Interviewer: The target is a HEAT repeat domain-containing protein from Nitrospirota, and the binder is a nanobody.

Target sequence: MPANPIDDLVVPAWIAKDLSSSDVGTRLKALDAWVMFAPIGSIDPLILAYVNDEERVRARAMELIEQDWARAGGLLE

Starting design: QVQLVESGGGLVQAGGSLRLSCAASGSVSSISITGWYRQAPGKERELVAAILVIGDVPYYADSVKGRFTISRDNAKNTVYLQMNSLKPEDTAVYYCAAHSSLNGRYYWGQGTQVTVSS

This is the structural model for those sequences.
């Protein structure tokens, strides 16, 4: 689960729960939902998914990290 | 705050090799990902390779798999991109980028030019 306390305040609890589901499809949808609610740069669940999960989930996690990075780049560059 | 300084770019013939370095300073213990983006003229910036600090897990874009290797030297707070079998299509400005898990911020270096001639 994410270590950032701000994420716990803004991300609905069901998303955090679904990130730990035994069902691959549920975990995939939870990653997409996480990005919808979490602030830009709050990507710890995506990192953990990329490191630990199976290939389908890992691939989606990296796509979402790239998207988050792209959004942030417009703010910092 | 994290500062990133790239080095190692240059001009090389197709089939050649270059090694890029990205030295990080500042709040380096908070870095969760360091990686390399590249941007060719008229194209969007694309992620080339990254290394996730947890587990030292690398990521490579399909276009560079088998040719590029990313690695990290903890003692020097430096990430390397070894680029082998370079092609003209690898010509771009390469940017080191990093993510901090402490504040969620992304940091970018100034970029280093890589030019691959045929």
């Amino acid at each position: 689960m994410p270590a950032n306390p701000i994420d716990d305040l803004v991300v609905p609890a069901w998303i955090a729960k679904d990130l730990s589901s035994s069902d691959v499809g549920t975990r995939l949808k939870a990653l997409d939902a996480w990005v919808m609610f979490a602030p830009i740069g709050s990507i710890d669940p995506l990192i953990l998914a990329y490191v630990n999960d199976e290939e389908r989930v890992r691939a989606r996690a990296m796509e979402l990290i790239e998207q988050d990075w792209a959004r942030a780049g417009g703010l910092l560059e | 705050q994290v500062q990133l300084v790239e080095s190692g770019g240059g001009l090389v013939q197709a089939g050649g090799s270059l090694r890029l370095s990205c030295a990080a300073s500042g709040s380096v213990s908070s870095i969760s990902i360091t990686g390399w983006y590249r941007q060719a003229p008229g194209k969007e910036r694309e992620l080339v390779a990254a290394i996730l600090v947890i587990g030292d897990v690398p990521y490579y874009a399909d276009s560079v798999k088998g040719r590029f290797t990313i690695s990290r030297d903890n003692a020097k707070n430096t990430v390397y991109l070894q680029m082998n079998s370079l092609k003209p299509e690898d010509t771009a400005v390469y940017y080191c980028a990093a993510h901090s898990s402490l504040n969620g911020r992304y940091y970018w270096g100034q970029g280093t030019q890589v030019t691959v001639s045929s």

How does the nanobody sit?

Designer: Every structure and effect here is a computed prediction, with no lab measurement behind it. Numbering is sequential along each chain, rather than by an antibody scheme.

The nanobody covers a mostly helical, hydrophobic surface. Its CDR2 residues L52, V57, P58 and Y59 gather around target Y50, while I33 in CDR1 rests against target I47, I65 and W69. Framework residues Y37 and W108 join A97 and Y106 of CDR3 around that same W69, and binder H99 reaches the target loop at G41.

Interviewer: Each candidate is compared with the parent sequence, the best design so far. How do I54T and V57T together affect affinity?

Designer: Predicted affinity falls sharply. Binder V57 lies against target Y50 and V51, while I54 grazes target I47, L48 and V51. With both threonines, no reliable pose emerges. Hydroxyls may suit this nonpolar patch poorly, though neither mutation can be singled out.

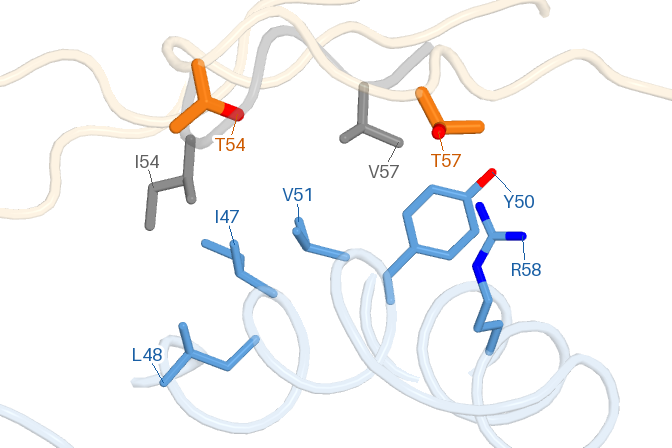
V57T and I54T on the parent's pose near target I47, L48, Y50 and V51, with old side chains gray, new ones orange and target residues blue. In every panel, a dashed line is a polar contact in that particular model; the text goes by what most predictions agree on, which may be fewer bonds.

Interviewer: What's the verdict on I54T with Y106F?

Designer: Unfavourable, with much weaker predicted binding and no dependable pose. Binder Y106 contacts target G41, D68, W69 and A72, and hydrogen-bonds to D68. Phenylalanine lacks the hydroxyl that probably makes that bond, but the change at the lightly touching I54 could also contribute.

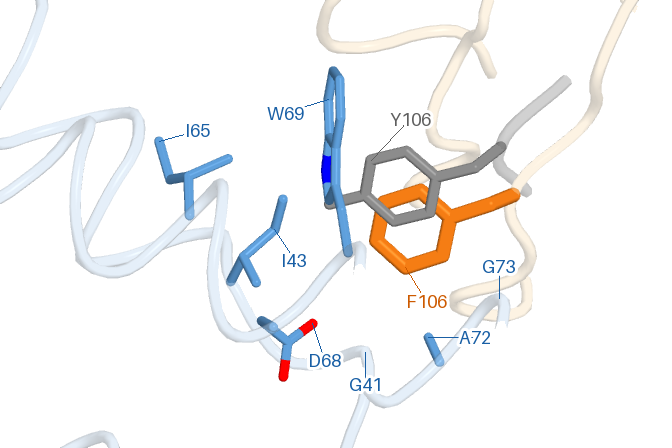
Y106F beside target G41, D68, W69 and A72.

Interviewer: Would S32V with V57E bind any differently?

Designer: Yes, far more weakly in the prediction, and its placement is uncertain. Binder S32 only brushes target I47, whereas V57 sits on target Y50 and V51. A charge against that hydrophobic surface is a plausible cause, but the pair doesn't isolate it.

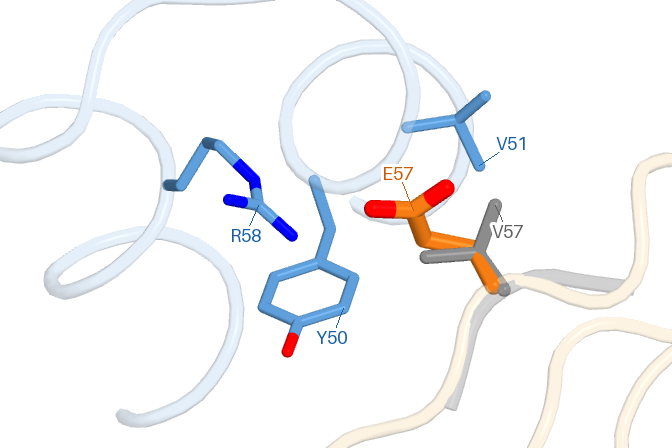
V57E on the parent's pose, with target Y50, V51 and R58.

Interviewer: What do I33T and Y59G do to affinity?

Designer: Computed affinity drops steeply, leaving no trustworthy pose. Binder I33 offers a nonpolar side chain to target I47, I65 and W69. Binder Y59 leans on target Y50 and M62 and hydrogen-bonds to E66. Making one smaller and polar while deleting the other's side chain probably removes too much packing.

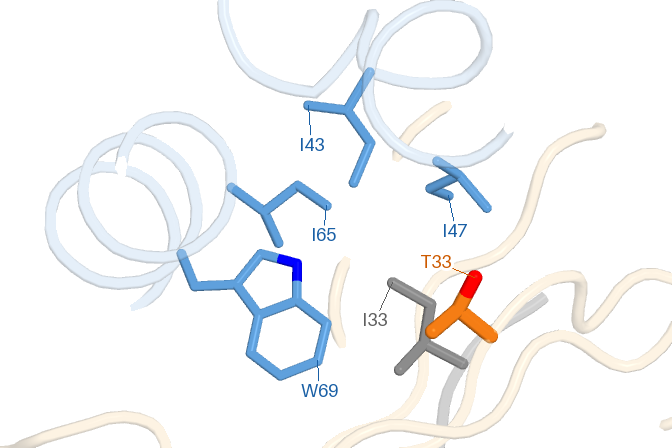
I33T among target I43, I47, I65 and W69.

Interviewer: How do you judge V57T with H99R?

Designer: Unfavourable: modelled binding is far weaker, and the complex is unresolved. Binder H99 hydrogen-bonds to the backbone of target G41 and touches I43. The longer arginine may not reproduce that geometry, while threonine adds polarity against target Y50 and V51.

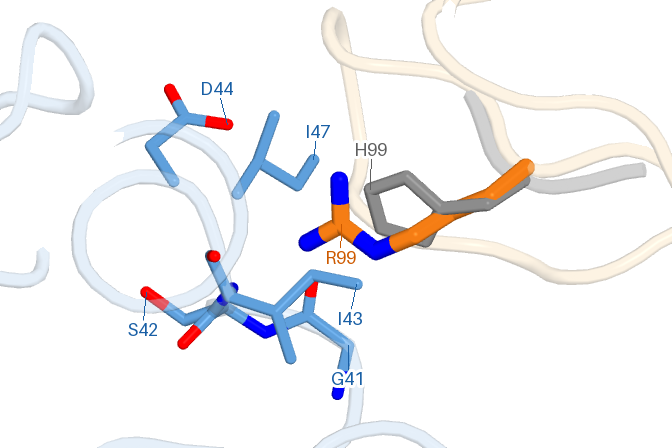
H99R on the parent's pose, near target G41, I43 and D44.

Interviewer: Would P58L with A97M change binding?

Designer: Yes, it is predicted to be much weaker, with no settled pose. The backbone of binder P58 hydrogen-bonds to target Y50, and binder A97 sits against target W69. Losing proline's rigidity could loosen that bond, or methionine could crowd the tryptophan.

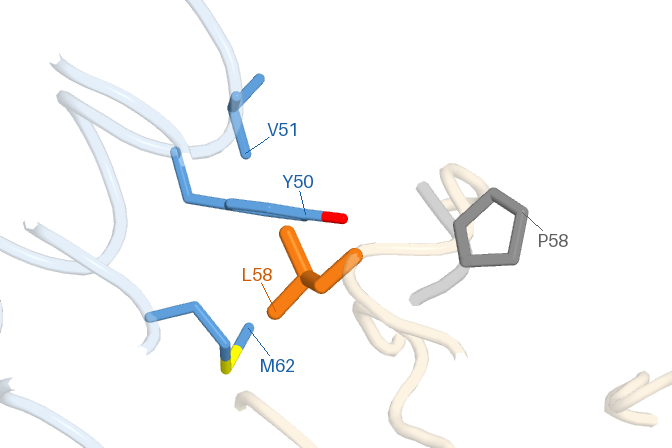
P58L on the parent's pose, beside target Y50, V51 and M62.

Interviewer: Evaluate the effect of L52Y with Y106R.

Designer: Expected affinity decreases greatly, and the new contacts can't be read reliably. Binder L52 nestles against target I47, Y50 and V51, where a tyrosine hydroxyl might be buried unpaired. Arginine, meanwhile, removes the binder's ring from target W69 and A72. Either could be responsible.

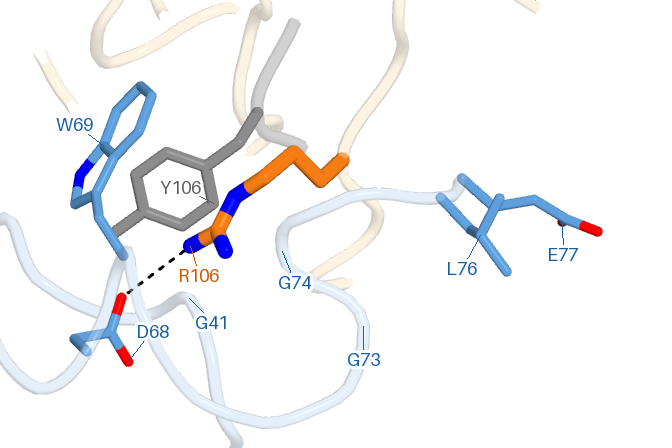
Y106R near target G41, D68, W69 and E77.

Interviewer: What's the verdict on I54L with H99R?

Designer: Unfavourable, with far weaker computed binding and no clear pose. Leucine keeps binder position 54 hydrophobic beside target I47, L48 and V51, so I suspect disruption of the histidine's bond to target G41. That is an inference, since H99R again has company.

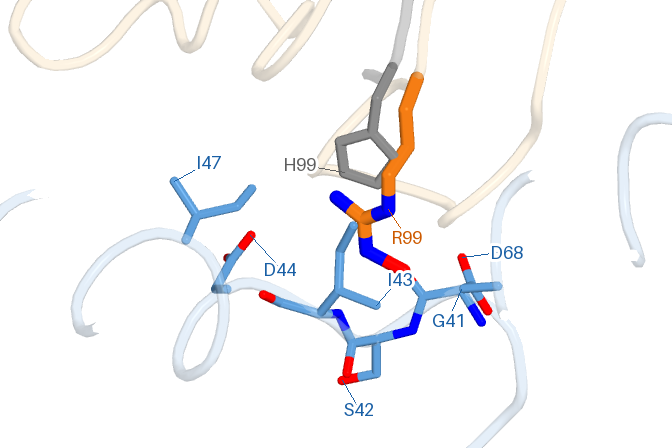
H99R with target G41, I43, D44 and D68.

Interviewer: Would V28T alone make a difference?

Designer: No, essentially none is predicted. Binder position 28, in CDR1, makes no lasting target contact as valine or threonine. The parent sequence is still the starting design.

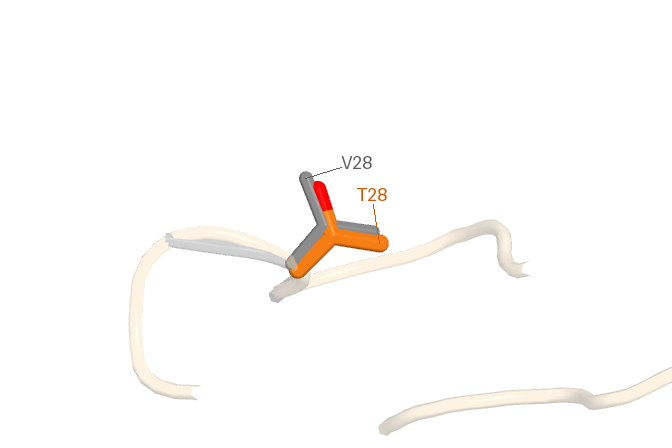
V28T, with no target residue close enough to draw.

Interviewer: How does affinity respond to Y59R with G104P?

Designer: It falls a long way in the prediction, and the pose becomes unreliable. Arginine could in principle pair with target E66, but it gives up the ring against target Y50 and M62. Binder G104 skims target I40 and G41, and proline there may distort CDR3.

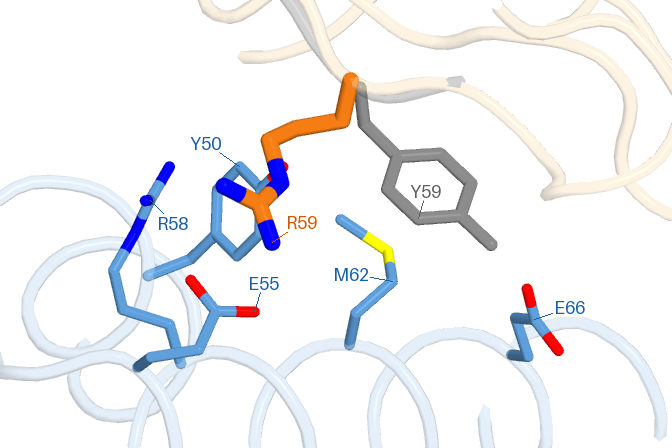
Y59R on the parent's pose, near target Y50, M62 and E66.

Interviewer: And your verdict on Y106E?

Designer: Unfavourable: predicted binding is much weaker, with no credible pose. This single mutation shows that binder position 106 matters. Glutamate probably both loses the aromatic packing against target W69 and A72 and repels target D68, the tyrosine's hydrogen-bond partner.

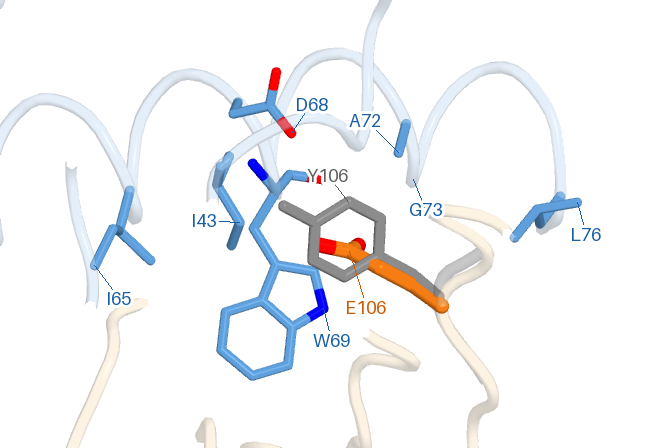
Y106E on the parent's pose, beside target D68, W69 and A72.

Interviewer: Does V53S leave the nanobody binding any differently?

Designer: No, modelled binding is about the same. Although binder position 53 lies in CDR2, neither side chain steadily touches the target. Elsewhere, binder W108 loses its contact with target W69 at no evident cost. The mutation isn't kept.

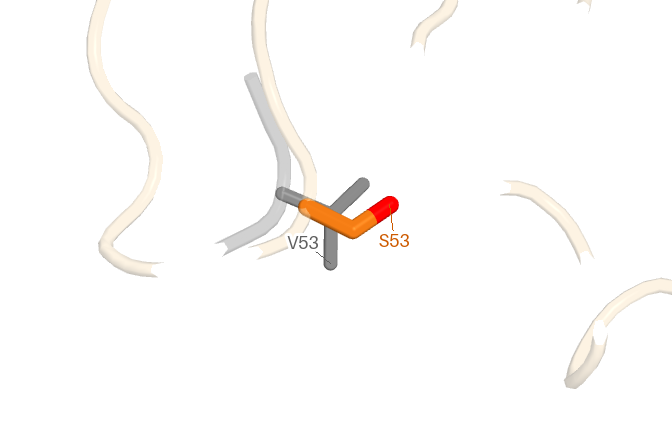
V53S, with no target residue near enough to show.

Interviewer: What is the effect of I54V with Y59G?

Designer: Predicted affinity decreases heavily, and the placement is doubtful. Valine only trims a marginal contact, whereas glycine removes the side chain that meets target Y50, M62 and E66. Y59G is the likelier cause, though it isn't isolated.

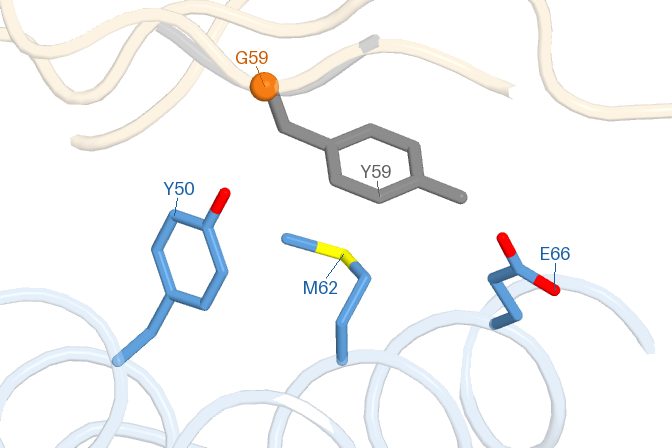
Y59G on the parent's pose, with target Y50, M62 and E66.

Interviewer: How do you judge V28T with L52F?

Designer: Favourable: predicted binding improves greatly. Binder F52 keeps leucine's contacts with target I47, Y50 and V51 and also reaches M62 and I65, so the ring seems to fill the hydrophobic space better. Binder R45 gains a salt bridge to target E77 too. Binder T28 still has no steady contact and was neutral alone, which points to L52F. This candidate, with both mutations, becomes the parent sequence.

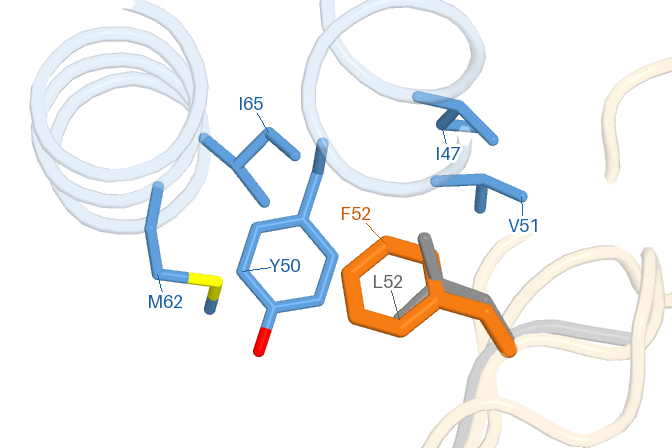
L52F among target I47, Y50, V51, M62 and I65.

Interviewer: Would S100D bind differently from that parent?

Designer: No, computed binding is essentially unchanged. Neither serine nor aspartate at this CDR3 position holds a target contact, which may be why the charge is tolerated. The parent keeps serine.

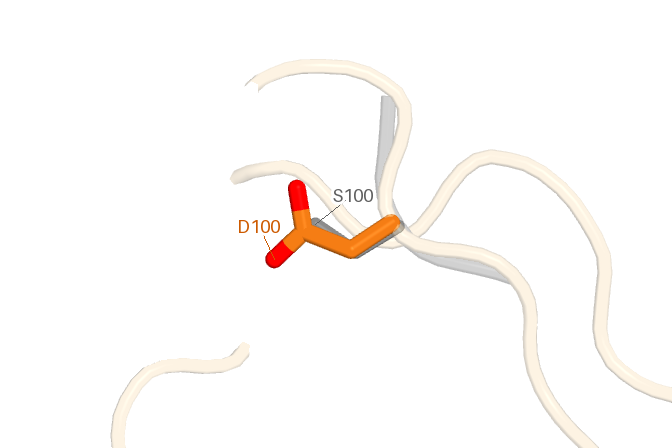
S100D, with no target residue within drawing range.

Interviewer: What do F52I and H99R do to affinity?

Designer: Expected affinity drops sharply, with no convincing pose. Isoleucine may fall short of target M62 and I65, which the ring reaches. But every candidate carrying H99R, beside target G41 and I43, has fared badly, so the loss can't be assigned to F52I.

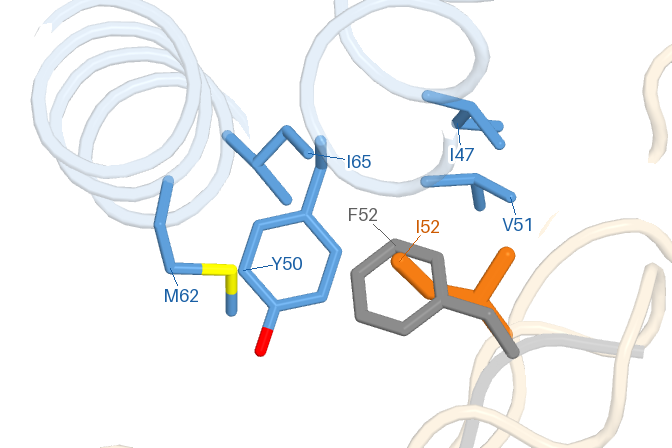
F52I beside target I47, Y50, V51, M62 and I65.

Interviewer: What's the verdict on I33Y?

Designer: Favourable: modelled binding improves. In the parent, binder I33 touches target I47 and W69, while tyrosine meets target I43 and I65 instead. Binder L47 gains contact with target W69 as binder A97 loses it. The salt bridge from binder R45 to target E77 goes, as does binder Y106's contact with target G41. The ring may fit this surface better, but such mixed changes don't fully explain the gain. The mutation is carried forward.

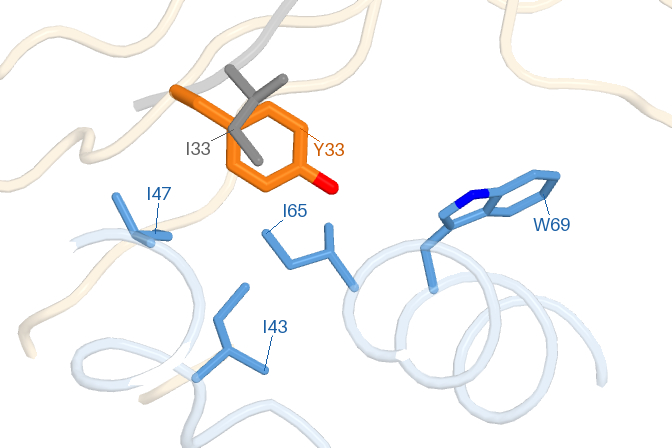
I33Y among target I43, I47, I65 and W69.

Interviewer: Which design is best overall?

Designer: The one carrying V28T, I33Y and L52F. It has a confidently modelled interface and is predicted to bind far better than the start.

Final design: QVQLVESGGGLVQAGGSLRLSCAASGSTSSISYTGWYRQAPGKERELVAAIFVIGDVPYYADSVKGRFTISRDNAKNTVYLQMNSLKPEDTAVYYCAAHSSLNGRYYWGQGTQVTVSS

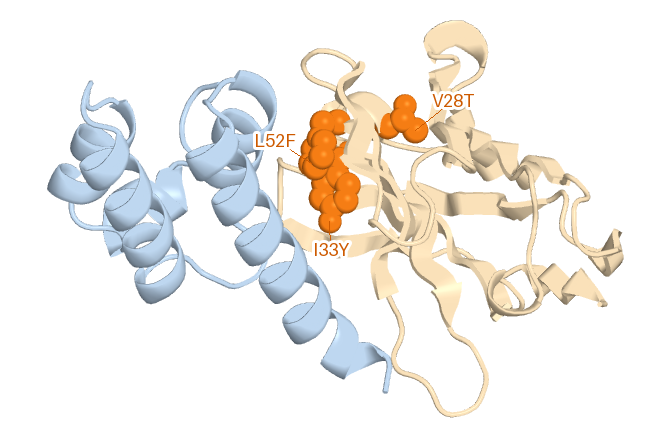
The whole final complex, with the target pale blue, the binder pale orange and the side chains changed by V28T, I33Y and L52F as orange spheres.

Interviewer: So what does this target want from a binder?

Designer: The predictions favor aromatic side chains against its hydrophobic helices: binder F52 across target I47, Y50, V51, M62 and I65, and binder Y33 against target I43 and I65. They also favor tyrosine at binder position 106, bonding to target D68 and joining binder Y37, L47 and W108 around target W69.

On weaker evidence, from paired mutations, they favor keeping the binder's nonpolar V57 on target Y50 and V51, along with the hydrogen bonds from binder P58, Y59 and H99 to target Y50, E66 and G41, respectively. Binder positions 28, 53 and 100 tolerate the polar changes tried, with no predicted gain.

The clearest thing to avoid is glutamate at binder position 106. The predictions also disfavor candidates that make binder position 57 polar, strip the ring from 59 or put arginine at 99.